# Nanobody edits against flagellar protein FliT

The target is flagellar protein FliT from Stenotrophomonas.

Target sequence: MDYEKLRDHFDVLAQQVVHDATSLGEHERKQKLLEMHQLVDRIVEVVPDHDDQASILCRLEDLVYRANSAINAAEQLENLRKKSALAYGWSLYAD

Starting nanobody, numbered sequentially along its chain: EVQLLESGGGEVQPGGSLRLSCAASGFTLSRSLMSWYRQAPGKQREWVSVIMVGGYTSYAESVKGRFTISRDNAKNTLYLQMSSLRAEDTAVYYCVRIRRSPGGDSGSVIEYWGQGTLVTVKP

Structure prediction before any mutation:
Amino acid sequence: MDYEKLRDHFDVLAQQVVHDATSLGEHERKQKLLEMHQLVDRIVEVVPDHDDQASILCRLEDLVYRANSAINAAEQLENLRKKSALAYGWSLYAD
Amino acid sequence: EVQLLESGGGEVQPGGSLRLSCAASGFTLSRSLMSWYRQAPGKQREWVSVIMVGGYTSYAESVKGRFTISRDNAKNTLYLQMSSLRAEDTAVYYCVRIRRSPGGDSGSVIEYWGQGTLVTVKP
């Protein structure tokens, strides 16, 4: 598979995670991030201009970082919703 | 004043092991994209491995399963553990920091390179 197809596949995964993390389930988020990581090796190996490797690595790193940040934010929001639901239920009974 | 200082190179028999170190100063290594490259005599530079800020590692196919990139954040030091060394691993190994250019060019990077450390695998 050539560089452009691997790059496009990586970019689709990144966009899905960065923009849609809260719509994805926990398993799906982790699976997509794993696929992004697996593509890094393949992309770097087939870079058409060897002098572009550093720039491409930097771009891949940025997108992986953004995907991780989106996943962490989605997990934090889910945890807050669970705590708020427990707090409201607890408040109803504790008095 | 970013500085990268590689050490740990030397001569080794085939099948042997070496650990390369890269002492970093002038920046926080654990918050940086760090990589190892190598260059054999008469050949172009070759990417070896990368460790991302989040700790994810990636390897060139030619070294996968034999080399391990790691870091010690307390010592601000990058490592490359090399095992099952082969003659084709003979090269000067470089510690490299990669970052976005602060000059505002989209897609532009700055590469900081160490002086290198020579690894020789005897025939």

All structures and changes in binding here come from computation rather than measurement.

## Trial 1: Arg100Tyr and Val109Ile

Problem: With the starting nanobody as the reference, what do Arg100Tyr and Val109Ile do in CDR3?

Solution: The pair is predicted to be strongly deleterious. In the reference, both residues touch target Cys58, and Val109 also meets target Ala54 and Ser55. The variant cannot be placed reliably, so neither edit can be singled out.

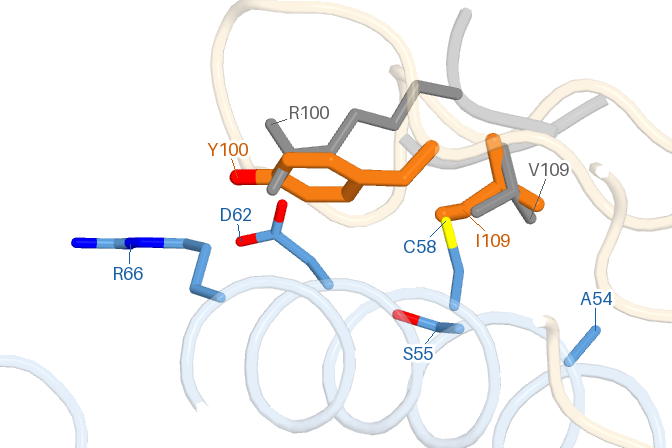
Arg100Tyr and Val109Ile, with old side chains gray, new ones orange, and target residues including Ala54, Ser55 and Cys58 blue. In every panel, a dashed line is a polar contact in that particular model; the text counts only contacts that most of the models share.

## Trial 2: Gly54Thr

Problem: What happens when Gly54Thr adds a side chain in CDR2?

Solution: The modelled interaction gets much stronger. Glycine has no stable target contact, whereas threonine rests against target Tyr65 and Asn68. Covering more helix surface probably outweighs the lost backbone hydrogen bond from binder Gly107 to target Ser55. This variant becomes the reference.

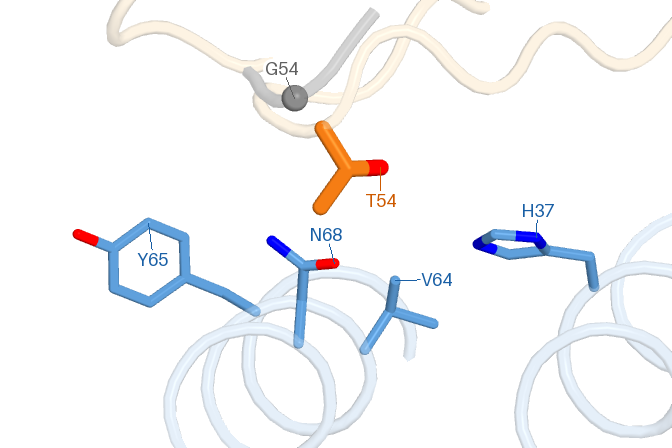
Gly54Thr beside target Val64, Tyr65 and Asn68.

## Trial 3: Leu33Lys and Tyr56Thr

Problem: How do Leu33Lys in CDR1 and Tyr56Thr in CDR2 fare together?

Solution: Predicted binding weakens sharply. Binder Leu33 lies against target Leu57, Cys58 and Glu61, while binder Tyr56 touches target His37 and hydrogen-bonds to its backbone. The new arrangement is uncertain, but burying a charge or removing the ring could each be costly.

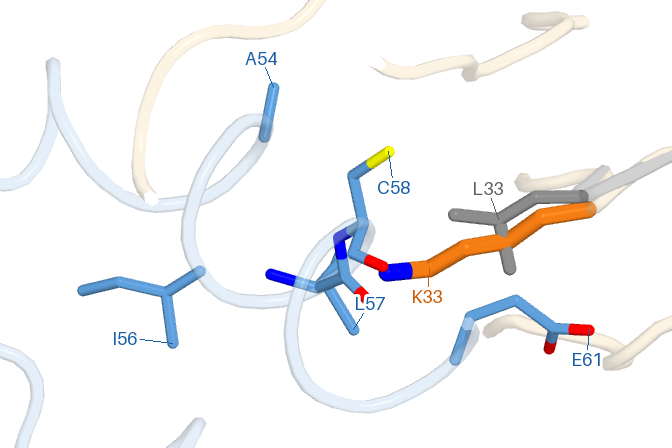
Leu33Lys, overlaid on the reference pose, near target Leu57, Cys58 and Glu61.

## Trial 4: Arg100Trp

Problem: What does Arg100Trp do on its own?

Solution: This edit is predicted to be highly deleterious. Arginine only grazes target Cys58, Arg59 and Asp62. Tryptophan settles against Cys58 while binder Val109 loses that contact, suggesting that the large ring crowds its neighbour.

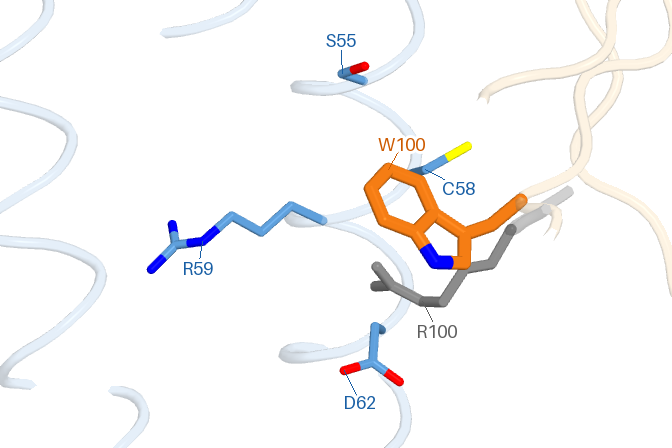
Arg100Trp with target Cys58, Arg59 and Asp62.

## Trial 5: Tyr56Gln

Problem: Tyr56Gln exchanges an aromatic ring for a polar amide. What follows?

Solution: The modelled interaction gets much weaker. No dependable pose emerges, but glutamine plausibly lacks the nonpolar surface that tyrosine offers target His37.

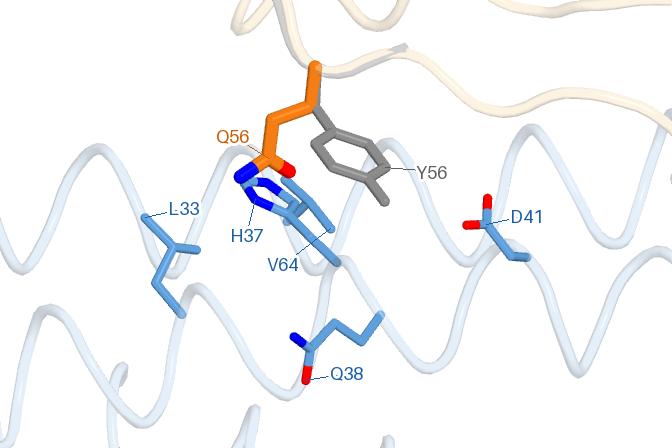
Tyr56Gln, overlaid on the reference pose, near target His37, Asp41 and Val64.

## Trial 6: Val53Met

Problem: How does lengthening a CDR2 side chain through Val53Met affect binding?

Solution: It is predicted to be deleterious. Both residues touch target Glu61 and Tyr65 and hydrogen-bond to that glutamate through their backbone, so local contacts do not explain the result. Elsewhere the changes are mixed: for example, binder Val50 leaves target Leu57, while binder Lys64 gains a salt bridge to target Glu45.

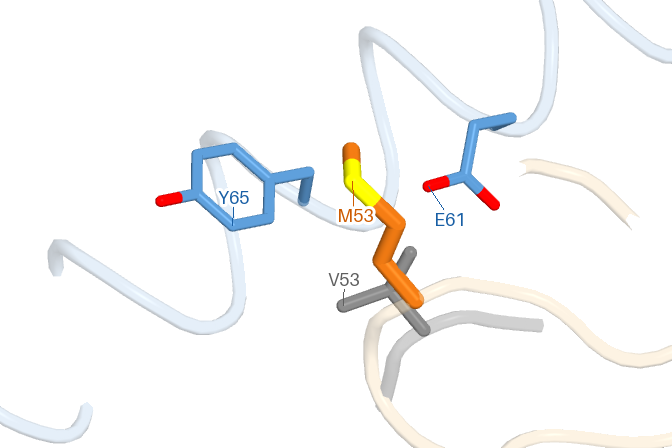
Val53Met next to target Glu61 and Tyr65.

## Trial 7: Met52Lys and Ser58Phe

Problem: What comes of combining Met52Lys and Ser58Phe in CDR2?

Solution: A much weaker interaction is predicted. Binder Met52 occupies a largely hydrophobic patch of target Val40, Leu60, Glu61 and Val64, and binder Ser58 hydrogen-bonds to target Asp41. Lysine may suit that patch poorly, and phenylalanine has no hydroxyl to donate a bond. Without a trustworthy pose, the cause remains open.

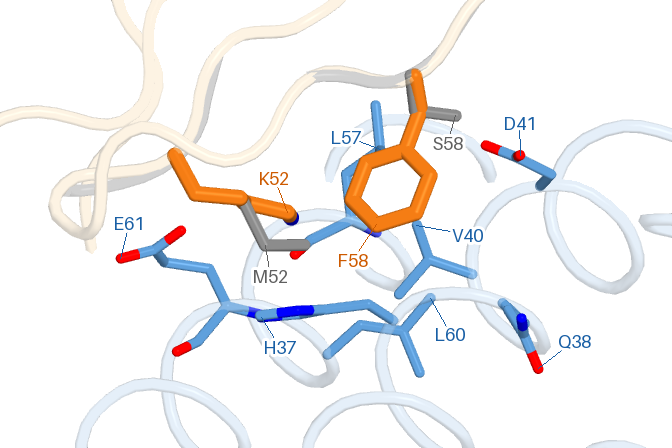
Met52Lys and Ser58Phe, overlaid on the reference pose, near target Val40, Asp41 and Leu60.

## Trial 8: Glu111Tyr

Problem: What is the effect of replacing a CDR3 acid with a ring in Glu111Tyr?

Solution: The edit is predicted to be strongly deleterious. Glutamate sits against target Ala54. Tyrosine may be too bulky there, although the variant's placement is too uncertain to confirm this.

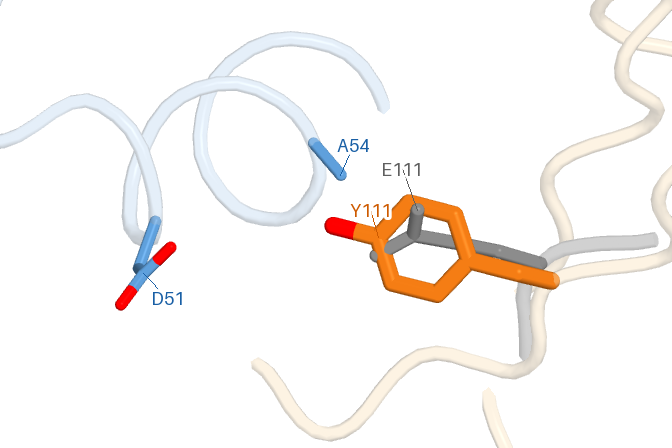
Glu111Tyr beside target Asp51 and Ala54.

## Trial 9: Arg100Ser

Problem: Arg100Ser removes both length and charge. How does the design respond?

Solution: The change is predicted to be neutral, and the reference stays. Serine keeps only a glancing contact with target Cys58, so arginine's light contacts seem dispensable. Meanwhile, target Asp41 trades its hydrogen bond with binder Ser58 for contact with binder Trp47.

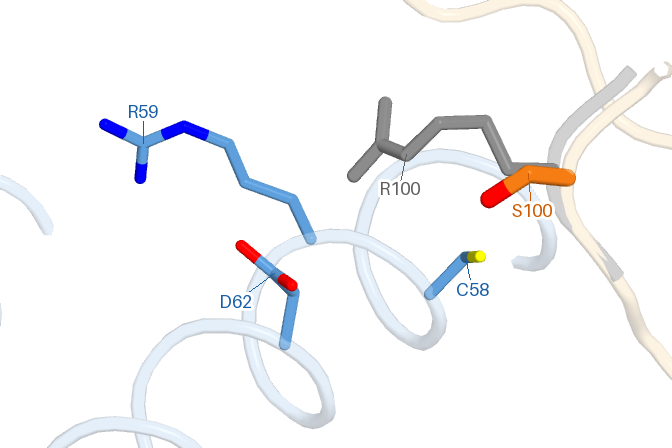
Arg100Ser with target Cys58, Arg59 and Asp62.

## Trial 10: Gly107Pro

Problem: What happens when Gly107Pro restricts the CDR3 backbone?

Solution: The modelled interaction stays about the same, so the edit is not kept. Proline rests on target Ser55, which glycine only brushes, but the backbone hydrogen bond from binder Glu61 to target Glu45 disappears. Gain and loss may cancel.

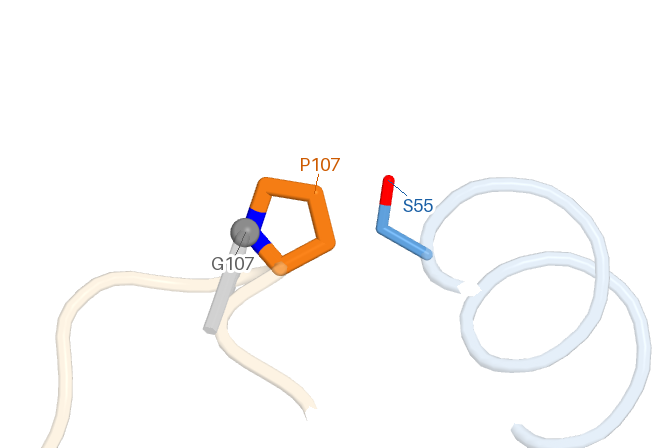
Gly107Pro next to target Ser55.

## Trial 11: Ile98Val and Glu111Ile

Problem: How does CDR3 respond to Ile98Val with Glu111Ile?

Solution: The modelled interaction gets weaker. Both positions still touch target Ala54, Ile111 adds target Asp51, and binder Tyr37 and Arg45 reach target His50. However, binder Leu33 loses target Cys58, and binder Ser58 loses its hydrogen bond to target Asp41. These losses may outweigh the gains, though neither edit is tested alone.

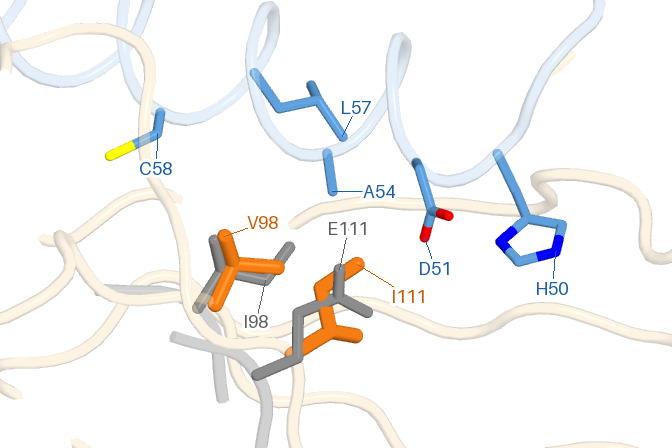
Ile98Val and Glu111Ile near target His50, Asp51, Ala54 and Cys58.

## Trial 12: Tyr56Lys

Problem: What does the positive charge of Tyr56Lys do?

Solution: Its effect is predicted to be strongly deleterious. Lysine gives up tyrosine's contacts with target His37, instead touching target Val44 and forming a salt bridge with target Asp41. The pose shifts, and binder Leu33, Trp47 and Met52 lose target Glu61, Val44 and Leu60, respectively. New salt bridges, including binder Arg100 to target Asp62, apparently cannot repay the lost packing.

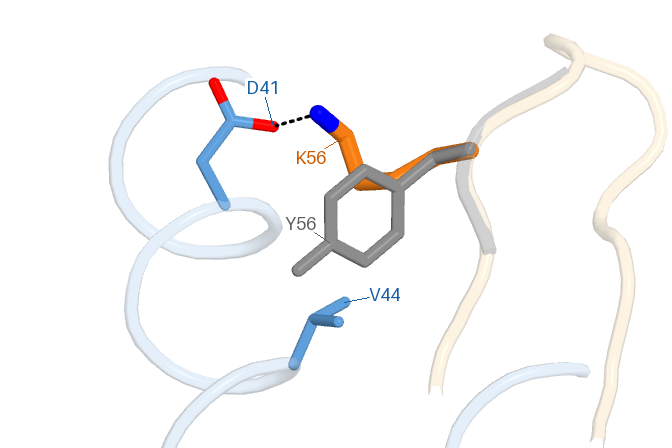
Tyr56Lys near target Asp41 and Val44, with the reference binder overlaid on the new pose.

## Trial 13: Met52Arg

Problem: How does Met52Arg, with its longer, charged side chain, compare with the reference?

Solution: Binding is predicted to be far weaker. The variant has no reliable pose, but arginine probably matches target Val40, Leu60 and Val64 less well than nonpolar methionine does, even with target Glu61 nearby.

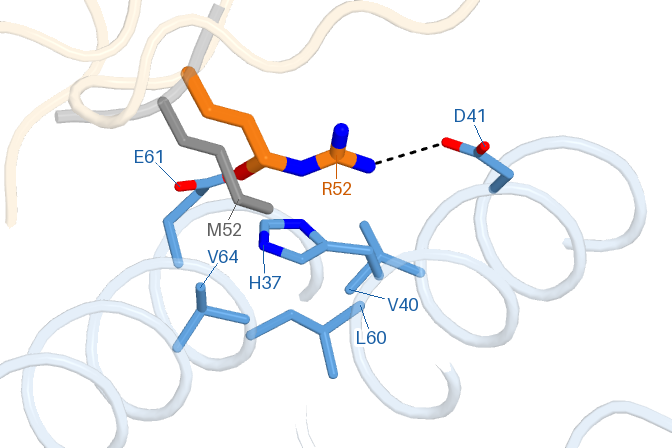
Met52Arg among target Val40, Leu60, Glu61 and Val64.

## Trial 14: Met52Arg and Tyr56Ser

Problem: What if Met52Arg is accompanied by Tyr56Ser?

Solution: Together they are predicted to be highly deleterious. The new contacts cannot be assigned, but a smaller residue in place of the ring on target His37 evidently does not rescue arginine at the hydrophobic patch. Serine's own effect is unresolved.

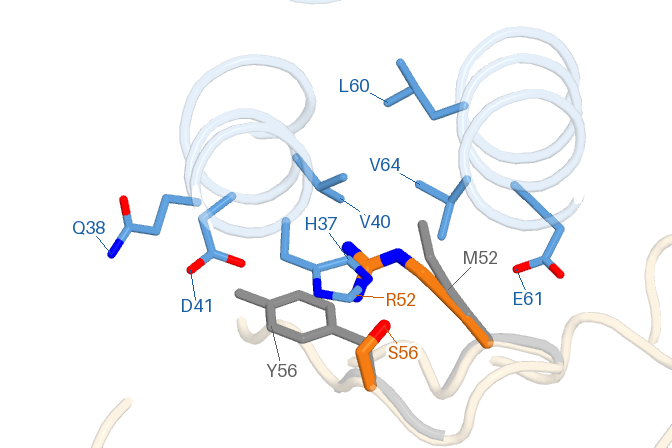
Met52Arg and Tyr56Ser, overlaid on the reference pose, near target His37, Val40 and Val64.

## Trial 15: Tyr56Leu

Problem: Tyr56Leu swaps the ring for a branched aliphatic side chain. What results?

Solution: The edit is predicted to be beneficial. Leucine loses the hydrogen bond to the backbone of target His37, but still touches that residue and adds target Val64. The hydrogen bond from binder Ser58 moves to the backbone of target Asp41. Given the glutamine and lysine results, nonpolar packing seems to matter more here than hydrogen bonding. This variant, which retains Thr54, becomes the reference.

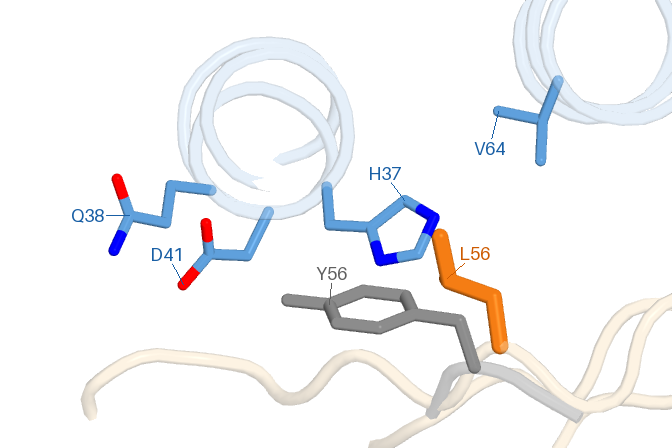
Tyr56Leu with target His37, Asp41 and Val64.

## Trial 16: Val53Lys and Tyr59Phe

Problem: What do Val53Lys and Tyr59Phe do together in CDR2?

Solution: The modelled interaction gets stronger, and both edits are kept. Lys53 preserves valine's backbone hydrogen bond to target Glu61 and its contacts with target Glu61 and Tyr65. Phe59, like tyrosine, only skims target Asp41, and binder Thr54 loses target Asn68. Lysine may complement the acidic surface, but the contacts do not explain the gain, and neither edit can be credited alone.

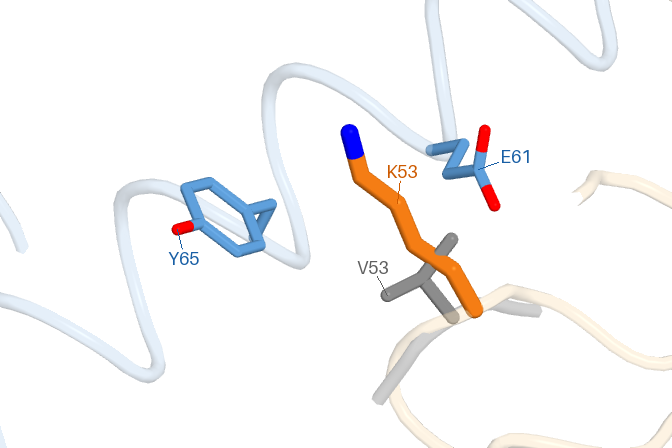
Val53Lys beside target Glu61 and Tyr65.

## The design with Val53Lys, Gly54Thr, Tyr56Leu and Tyr59Phe

The best design overall carries these edits and is predicted to bind much more strongly than the starting nanobody.

Final sequence: EVQLLESGGGEVQPGGSLRLSCAASGFTLSRSLMSWYRQAPGKQREWVSVIMKTGLTSFAESVKGRFTISRDNAKNTLYLQMSSLRAEDTAVYYCVRIRRSPGGDSGSVIEYWGQGTLVTVKP

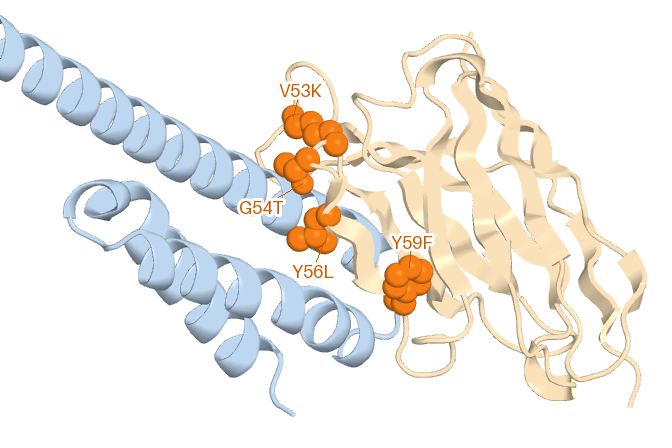
The final complex, with the target pale blue, the binder pale orange, and the side chains from Val53Lys, Gly54Thr, Tyr56Leu and Tyr59Phe as orange spheres.

## What FliT wants from a binder

The predictions favor close, largely nonpolar packing of CDR2 against the target's helices. That means methionine at binder position 52 against target Val40, Leu60 and Val64, threonine rather than glycine at 54 against target Tyr65, and leucine at 56 against target His37 and Val64. Binder position 53 supplies a backbone hydrogen bond to target Glu61, with lysine favored alongside Phe59 and methionine disfavored.

Around this core, hydrophobic binder Leu33, Trp47, Ile98 and Val109 together cover target Val44, Ala54, Leu57 and Cys58, while binder Ser58 and Lys64 make polar contacts with target Asp41. None of these binder residues is tested alone. Binder position 100 tolerates serine, and 107 tolerates proline.

The predictions disfavor positive charge at binder position 52, glutamine or lysine at 56, and large aromatic rings at 100 and 111. An added contact, even a salt bridge, appears to be a poor trade when it displaces the core packing.